# Substitutions in an antibody Fv against nitrogen regulatory protein P-II

The target was bacterial nitrogen regulatory protein P-II: MREIENKKLLTIIAPGELQRMVVEQLKKRGIGGYTVVAASGAGTSGLRSGMLVSDSSVILYVIMSEERLREVLVDMDQFMSRGYRVKAFYQDISILPRKEAKPKSGEAVTD

The starting Fv, numbered sequentially along each chain, was: VH: QVQLVQSGAEVKKPGASVKVSCKGSGYTFTDYFMHWVRQAPGQRLEWIGEILVLVEVPKYNQKFKGRVTLTVDISASTAYMELSSLRSEDTAVYYCARSKNKDLPEGGFAIWGQGTLVTVSS VL: DVVMTQSPLSLPVTPGEPASISCRSSQSLIGLNGKSILNWYLQKPGQSPQLLIYGASNRFSGVPDRFSGSGSGTDFTLKISRVEAEDVGVYYCMQIHYPTPTFGQGTKVEIK

Backbone model:
Amino acid sequence: MREIENKKLLTIIAPGELQRMVVEQLKKRGIGGYTVVAASGAGTSGLRSGMLVSDSSVILYVIMSEERLREVLVDMDQFMSRGYRVKAFYQDISILPRKEAKPKSGEAVTD
Amino acid sequence: QVQLVQSGAEVKKPGASVKVSCKGSGYTFTDYFMHWVRQAPGQRLEWIGEILVLVEVPKYNQKFKGRVTLTVDISASTAYMELSSLRSEDTAVYYCARSKNKDLPEGGFAIWGQGTLVTVSS
Amino acid sequence: DVVMTQSPLSLPVTPGEPASISCRSSQSLIGLNGKSILNWYLQKPGQSPQLLIYGASNRFSGVPDRFSGSGSGTDFTLKISRVEAEDVGVYYCMQIHYPTPTFGQGTKVEIK
């Protein structure tokens, strides 16, 4: 059985037109792994009431360490402060890693 | 050399439109917001709007919404501000200024264009 | 809109004297990191504004250390420990915490 890892799951909800901005900010933070889900929704903001012709919201899921999460949350807060319709929240999660734990014999990957 | 170079002064009649250009050089144009700020004679600075260059998404000061349009031509590294239905109180120096995406908002407007005088007179 | 109120509006100084400029915001400017999102600019005669201070207290690159910013929430101060002739011009505070950035009225600093 794979060894369980504890990580943070960051969820970002944004209009589709802002997806590229969010992704570029994640890349600048050294985050290369994320999943994008096409979505639609309604909220209390007037901007979302216009269920636009594109019907384009996205949800980004990003798994990361706590240190990296704090950096990204500051980035998202800055966009939110400027009135860009970005929502961000996180959860503590336990994951099955993609690879099993490394064998102890013959592999030196540490410093 | 990072710089923002604006188009020249304009003289307009009331009811006309004006389009001011701002060409950026010496940096990656899409890494920044482009802001537009004006200053009427003897008045404080007034923010008109911004455009998030990477995605070409503008935001406007509500005071100008409906009269102002911000656009960019990424291939030419140039931002544009168009102000319509001009009035005499729109006489001002119009500046472009940039801020970094990742330095928002604490980074401030570090680089400014030289300004463009727009005079609206009947 | 958030109203930014500067005081004084005119500040004649003798070179070598300290100067202090106050900026008050009608609403709190505290961001997620607990820092206030307030910037200071100097507009020298005939020039574009130049950034002096960002985030209430951080000097922009190349700004002399005689300039310092302080404050949090609604009340902010720019200090010049020893005014020099090159420091004349109009000083503006600006908030960019809210969606519509707003500037103070300006404080004209001049040599008397």
């Amino acid at each position: 059985m794979r060894e369980i890892e504890n990580k943070k799951l960051l969820t970002i909800i944004a209009p589709g037109e802002l997806q590229r901005m969010v992704v570029e900010q994640l890349k600048k933070r050294g985050i290369g792994g994320y999943t994008v889900v096409a979505a639609s929704g309604a909220g209390t903001s007037g901007l979302r009431s216009g269920m636009l012709v594109s019907d384009s919201s996205v949800i980004l899921y990003v798994i990361m360490s706590e240190e990296r999460l704090r950096e990204v949350l500051v980035d998202m807060d800055q966009f939110m402060s400027r009135g860009y319709r970005v929502k961000a929240f996180y959860q503590d999660i336990s994951i099955l890693p993609r690879k099993e734990a490394k064998p102890k014999s013959g592999e030196a990957v540490t410093d | 050399q990072v710089q923002l170079v604006q188009s020249g002064a304009e003289v307009k009649k009331p009811g006309a439109s004006v389009k001011v250009s701002c060409k950026g050089s010496g940096y990656t144009f899409t890494d920044y917001f482009m802001h537009w700020v004006r200053q009427a004679p003897g008045q404080r600075l007034e923010w008109i709007g911004e455009i998030l260059v990477l995605v070409e998404v503008p935001k406007y000061n509500q005071k100008f919404k409906g009269r102002v349009t911000l656009t960019v031509d990424i291939s030419a590294s140039t931002a544009y501000m168009e102000l319509s239905s001009l009035r005499s109180e729109d006489t001002a120096v119009y500046y472009c200024a940039r801020s970094k995406n990742k330095d928002l908002p604490e980074g401030g407007f570090a680089i400014w264009g030289q300004g463009t005088l727009v005079t609206v007179s009947s | 809109d958030v109203v930014m109120t500067q005081s004084p509006l005119s500040l004649p100084v003798t070179p070598g004297e300290p100067a202090s400029i106050s900026c008050r915001s009608s609403q709190s400017l505290i961001g997620l990191n607990g820092k206030s999102i307030l910037n200071w600019y100097l507009q020298k005669p005939g020039q574009s504004p130049q950034l002096l201070i960002y985030g209430a207290s951080n000097r922009f690159s190349g700004v002399p250390d005689r300039f310092s910013g302080s404050g949090s929430g609604t009340d902010f101060t720019l200090k010049i420990s020893r005014v020099e002739a090159e420091d004349v011009g109009v000083y503006y505070c600006m908030q960019i915490h809210y969606p519509t950035p707003t500037f103070g009225q300006g404080t004209k600093v001049e040599i008397k």

All structures and effects on binding were predicted by computer, not measured.

## H:D103→L

The first candidate put leucine in place of H:D103 in CDR-H3, which only grazed Q78 (H: and L: mark the binder's heavy and light chains; target residues have no prefix). Relative to the starting design, predicted affinity rose sharply.

H:L103 lay against E24, and the loop gained backbone hydrogen bonds from H:K102 to K28 and from H:P105 to R82. H:P105 also met F79, although some packing elsewhere was lost. Removing a negative charge probably let the loop settle beside the acidic E24. This candidate became the parent, the design on which further substitutions were made.

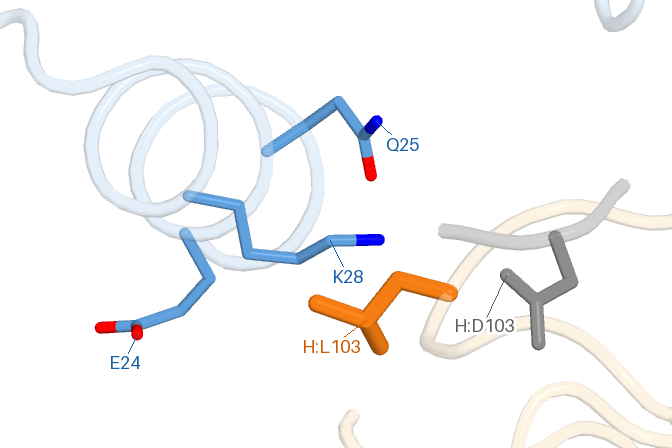
H:D103→L near E24, Q25 and K28, with the old binder laid onto the new pose (old side chain gray, new one orange, target residues blue). Dashes in these pictures mark polar contacts in a single prediction; the discussion ignores those that don't recur across predictions.

## H:L54→A

H:L54 in CDR-H2 rested against R20 and E24. Given alanine there, the candidate was expected to fall far short of the parent in binding.

No reliable pose emerged. A methyl group presumably could not cover the aliphatic stems of those helical residues as leucine had, and leucine stayed.

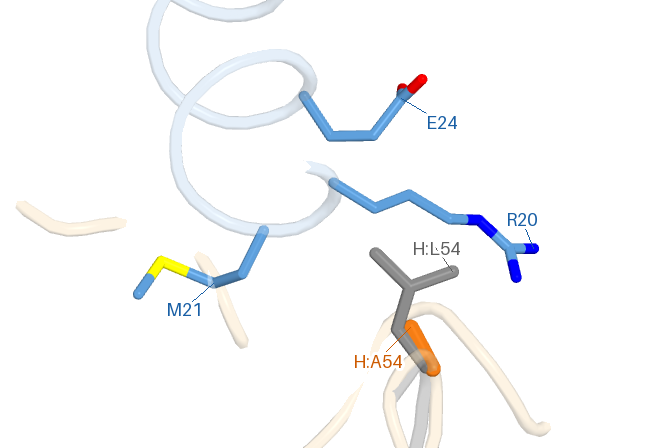
H:L54→A laid onto the parent's pose, with R20, M21 and E24.

## H:V55→I

Its neighbour H:V55 made glancing contact with E17, L18, R20 and M21. With isoleucine in place, modelled binding was much weaker than the parent's.

The complex could not be placed with confidence, so contacts offered no explanation. There may have been little room for even one more carbon. Valine was retained.

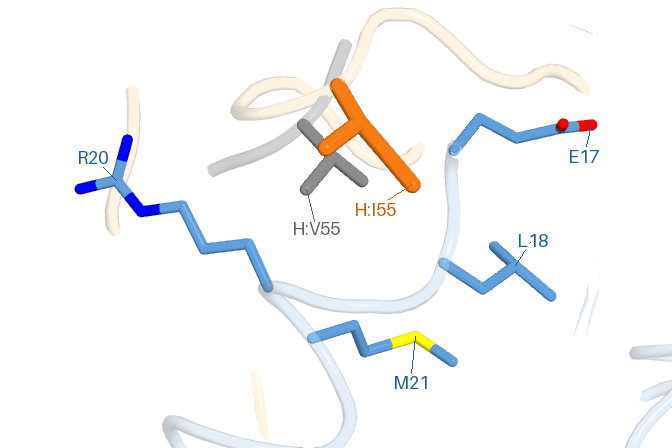
H:V55→I beside E17, L18, R20 and M21.

## H:E106→T

Threonine next replaced H:E106 in CDR-H3, which leaned on Q78 and hydrogen-bonded to it. Predicted affinity rose above the parent's.

H:T106 kept both interactions. Elsewhere, H:L103 gained a backbone hydrogen bond to Q25, L:I37 reached Q78, and H:K59 no longer sat close to the like charge of R82. The shorter, neutral side chain may have satisfied Q78 while letting its surroundings fit better. This candidate became the parent.

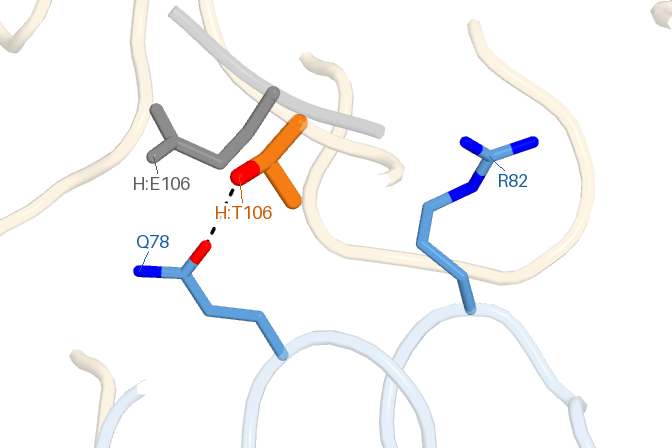
H:E106→T with Q78 and R82.

## H:E50→R/H:L54→E

In CDR-H2, H:E50 formed a salt bridge with R82 and a hydrogen bond to Y84, while H:L54 covered R20 and E24. Given arginine and glutamate respectively, the candidate was expected to bind far less well than the parent.

It had no dependable pose and was dropped. Arginine would have faced the positive R82, and glutamate the negative E24. Either repulsion could have done harm, but their effects were not separated.

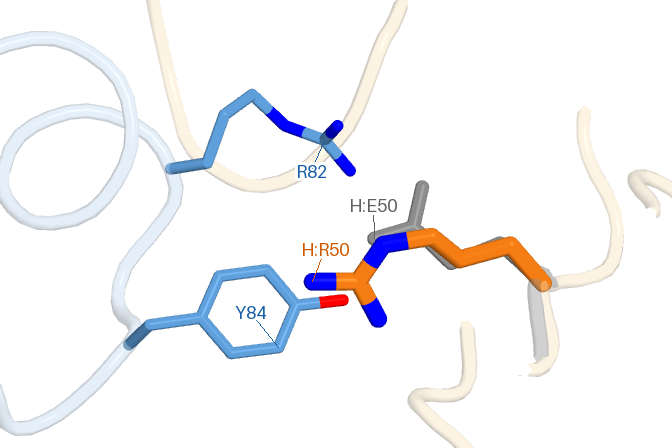
H:E50→R laid onto the parent's pose, with R82 and Y84.

## H:L104→G

H:L104 in CDR-H3 lay against D75. With glycine in its place, the Fv was predicted to bind about as well as the parent.

H:G104 made no lasting contact, and packing was lost between H:P105 and Y84 and between L:I37 and Q78. The leucine apparently contributed little on balance, but with nothing gained the parent stood.

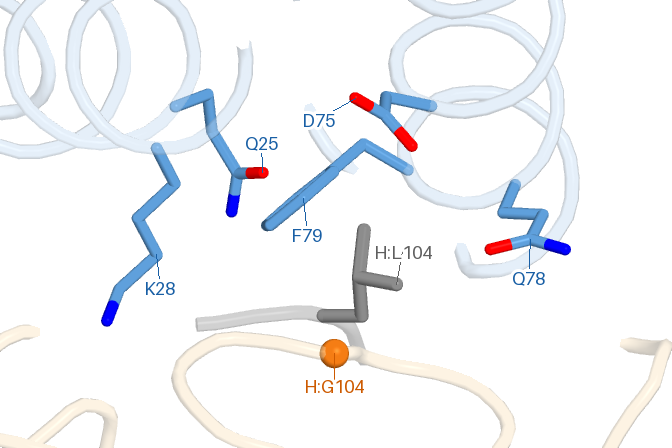
H:L104→G with Q25, K28, D75, Q78 and F79.

## L:H97→Y

In CDR-L3, tyrosine replaced L:H97, which brushed S81 and R82. Computed affinity was neither appreciably raised nor lowered.

L:Y97 settled against S81 and made a backbone hydrogen bond to it, while H:P105 lost Y84 and L:I37 lost Q78. Gains and losses may have cancelled, and the substitution was not kept.

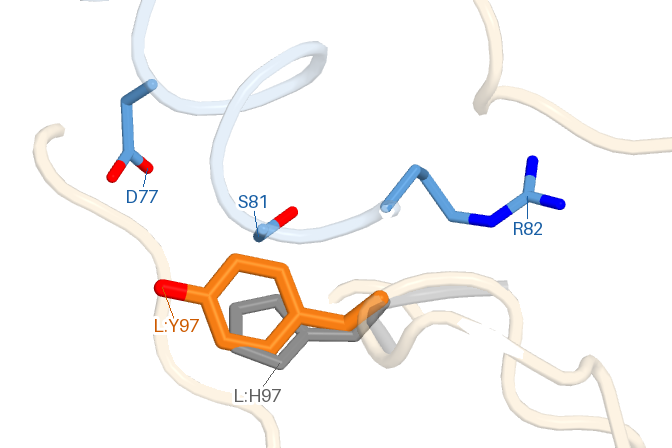
L:H97→Y beside D77, S81 and R82.

## H:K102→E/H:T106→Y

Within CDR-H3, H:K102 made a backbone hydrogen bond to K28, and H:T106 held Q78 by packing and a hydrogen bond. Given glutamate and tyrosine respectively, the candidate was expected to fall short of the parent.

H:E102 still touched K28 but lacked the hydrogen bond, and H:Y106 found no stable partner. H:P105 lost its packing against Q78 and F79 and its backbone bond to R82. The bulky ring may have displaced the loop, although the charge reversal could also have contributed. Neither was carried forward.

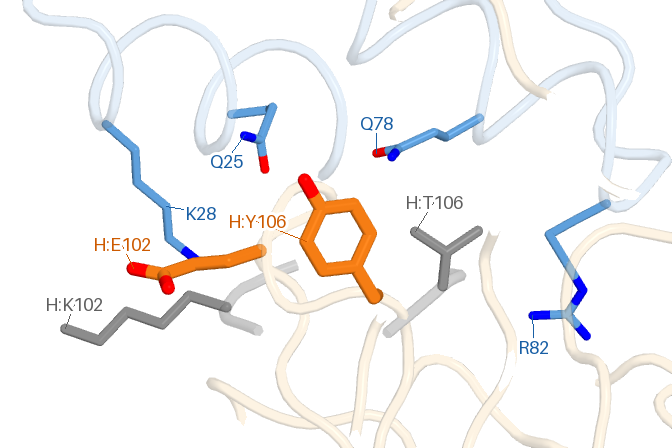
H:K102→E/H:T106→Y with Q25, K28, Q78 and R82.

## H:P105→E/L:H97→W

H:P105 nestled among Q78, F79, R82 and Y84, with a backbone hydrogen bond to R82, whereas L:H97 only skimmed S81 and R82. With glutamate and tryptophan in their places, predicted binding was far worse.

H:E105 had no persistent contact, and the loop's hydrogen bonds to Q25 and Q78 disappeared. L:W97 touched D77 and engaged S81 much as the tolerated tyrosine had. Exchanging a rigid, nonpolar proline for a charge beside aromatic residues was therefore the likelier cause, though it was not tested alone. The parent was unchanged.

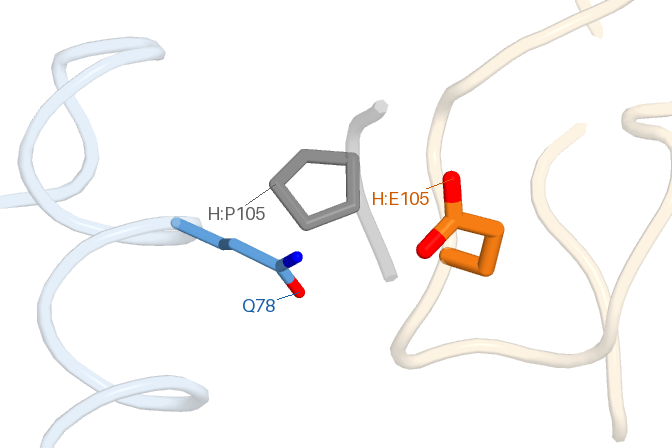
H:P105→E near Q78, with the old binder laid onto the new pose.

## H:E50→D/L:I37→V

This candidate shortened both H:E50, the partner of R82 and Y84, and L:I37 in CDR-L1, which touched Q78. Relative to the parent, predicted affinity fell steeply.

No trustworthy pose was obtained, and the pair was set aside. Aspartate kept the charge but perhaps lacked the reach to bridge R82 and Y84. Other candidates had lost the L:I37 contact at little cost, which cast suspicion on the aspartate without clearing the valine.

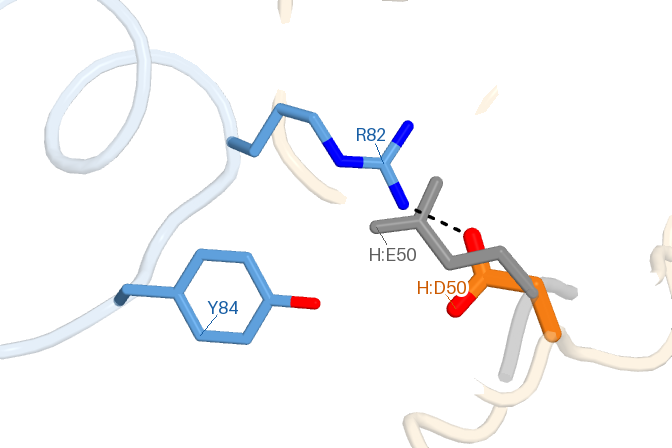
H:E50→D with R82 and Y84.

## H:L103→F/L:H97→Y

H:L103 rested on E24 with a backbone hydrogen bond to Q25, and L:H97 sat at the fringe of S81 and R82. Given phenylalanine and tyrosine, the candidate was expected to roughly equal the parent.

H:F103 spread across E24 and Q25 without the backbone bond, and L:Y97 hydrogen-bonded to D77 as well as engaging S81. Since tyrosine alone had been neutral, either hydrophobic residue seemed acceptable at H:103. The parent was kept.

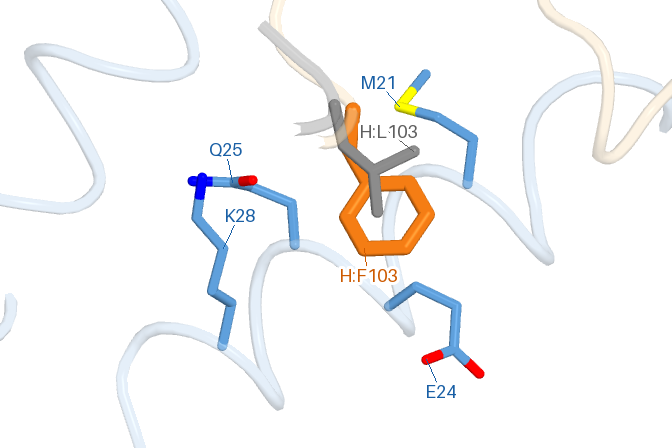
H:L103→F beside M21, E24, Q25 and K28.

## H:L54→R

H:L54, lying across R20 and E24, was changed to arginine. With that in place, the Fv was modelled to bind far more weakly than the parent.

Arginine might have paired with E24, but no convincing pose formed. Taken with the alanine and glutamate candidates, this suggested a need for nonpolar bulk despite the charged surroundings. Leucine again stayed.

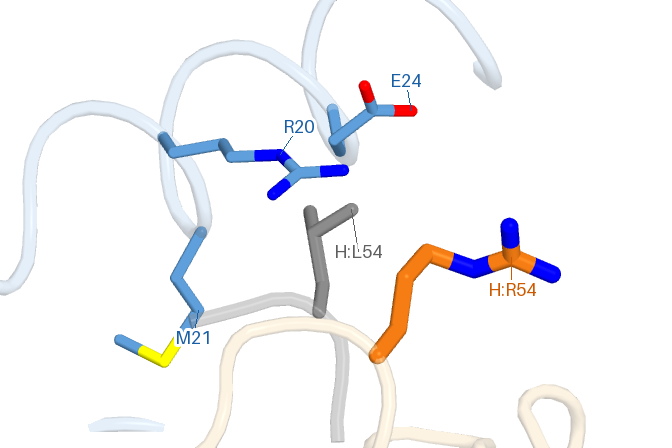
H:L54→R with R20, M21 and E24.

## L:I96→D

Aspartate replaced L:I96 in CDR-L3, which packed against R82. Predicted affinity stayed near the parent's.

L:D96 only grazed R82 and formed no salt bridge, possibly because that arginine was already paired with H:E50. The substitution was not adopted.

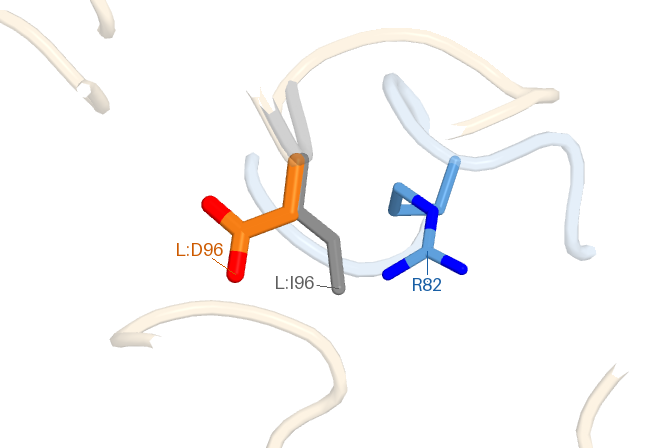
L:I96→D beside R82.

## H:F33→P/L:N33→D

H:F33 in CDR-H1 touched Y84, and L:N33 in CDR-L1 touched V74. Given proline and aspartate respectively, the candidate was expected to surpass the parent in binding.

H:P33 made no consistent contact, while L:D33 remained against V74. H:L52 now reached F79 and Y84, and H:L54 reached M21, although H:L103 lost its bond to Q25 and H:P105 some of its packing. Removing the phenyl ring may have let CDR-H2 close in, but neither substitution could be credited alone. Both passed into the new parent.

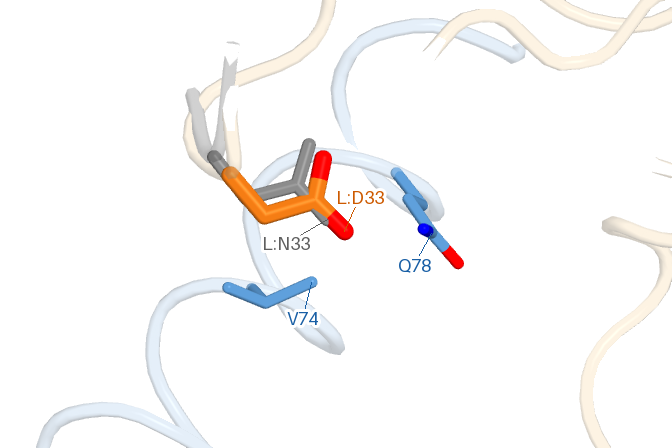
L:N33→D with V74 and Q78.

## H:V57→I

H:V57 in CDR-H2 sat against E17 and L18. With isoleucine in place, predicted binding was essentially the same.

H:I57 touched the same residues, and H:K102 gained packing against K28. The extra carbon seemed to be accommodated without benefit, so valine remained.

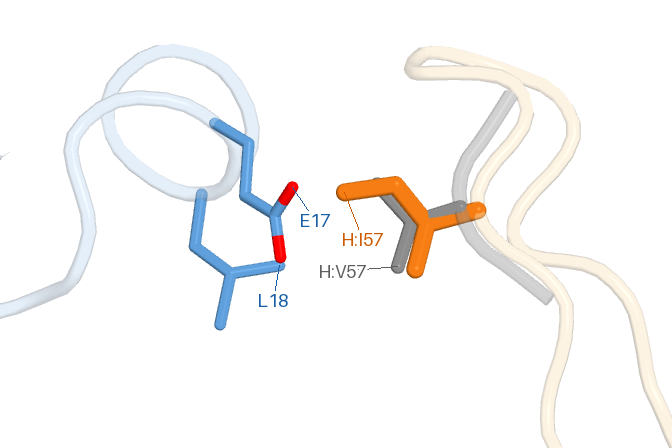
H:V57→I beside E17 and L18.

## H:F33→P/H:D103→L/H:E106→T/L:N33→D together

The best design overall carried these substitutions. It had a confidently modelled interface and was predicted to bind far better than the start.

Its sequence was: VH: QVQLVQSGAEVKKPGASVKVSCKGSGYTFTDYPMHWVRQAPGQRLEWIGEILVLVEVPKYNQKFKGRVTLTVDISASTAYMELSSLRSEDTAVYYCARSKNKLLPTGGFAIWGQGTLVTVSS VL: DVVMTQSPLSLPVTPGEPASISCRSSQSLIGLDGKSILNWYLQKPGQSPQLLIYGASNRFSGVPDRFSGSGSGTDFTLKISRVEAEDVGVYYCMQIHYPTPTFGQGTKVEIK

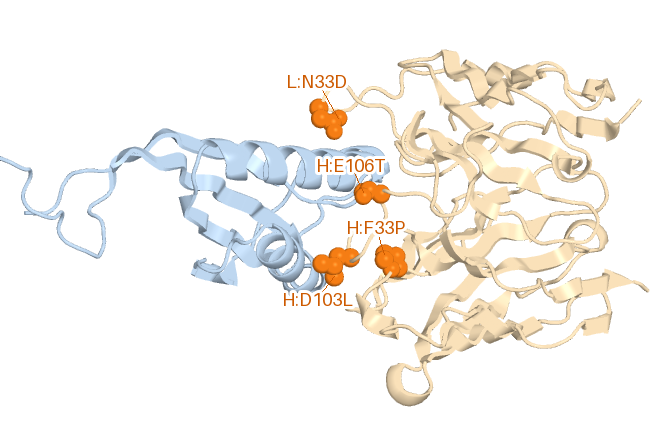
The whole final complex, with the target pale blue, the binder pale orange and the side chains that differ from the start as orange spheres.

The predictions favored a binder that engaged both the helical surface from E17 to K28 and the stretch from L73 to Y84, chiefly through CDR-H2 and CDR-H3. In CDR-H2, that meant glutamate at H:50 for R82 and Y84, leucines at H:52 and H:54 around M21, and a compact valine at H:55. In CDR-H3, it meant leucine or phenylalanine at H:103 against E24, probably proline at H:105 against F79 and Y84, and a small, neutral threonine at H:106 beside Q78. H:P33 and L:D33 were favored as a pair, while H:57, H:104, L:96 and L:97 each tolerated a change without gain.

The predictions argued against shrinking or charging H:54, enlarging H:55 or leaving aspartate at H:103. On the evidence of paired substitutions only, they also disfavored shortening H:E50 or reversing its charge, putting an acid at H:105, and combining glutamate at H:102 with tyrosine at H:106.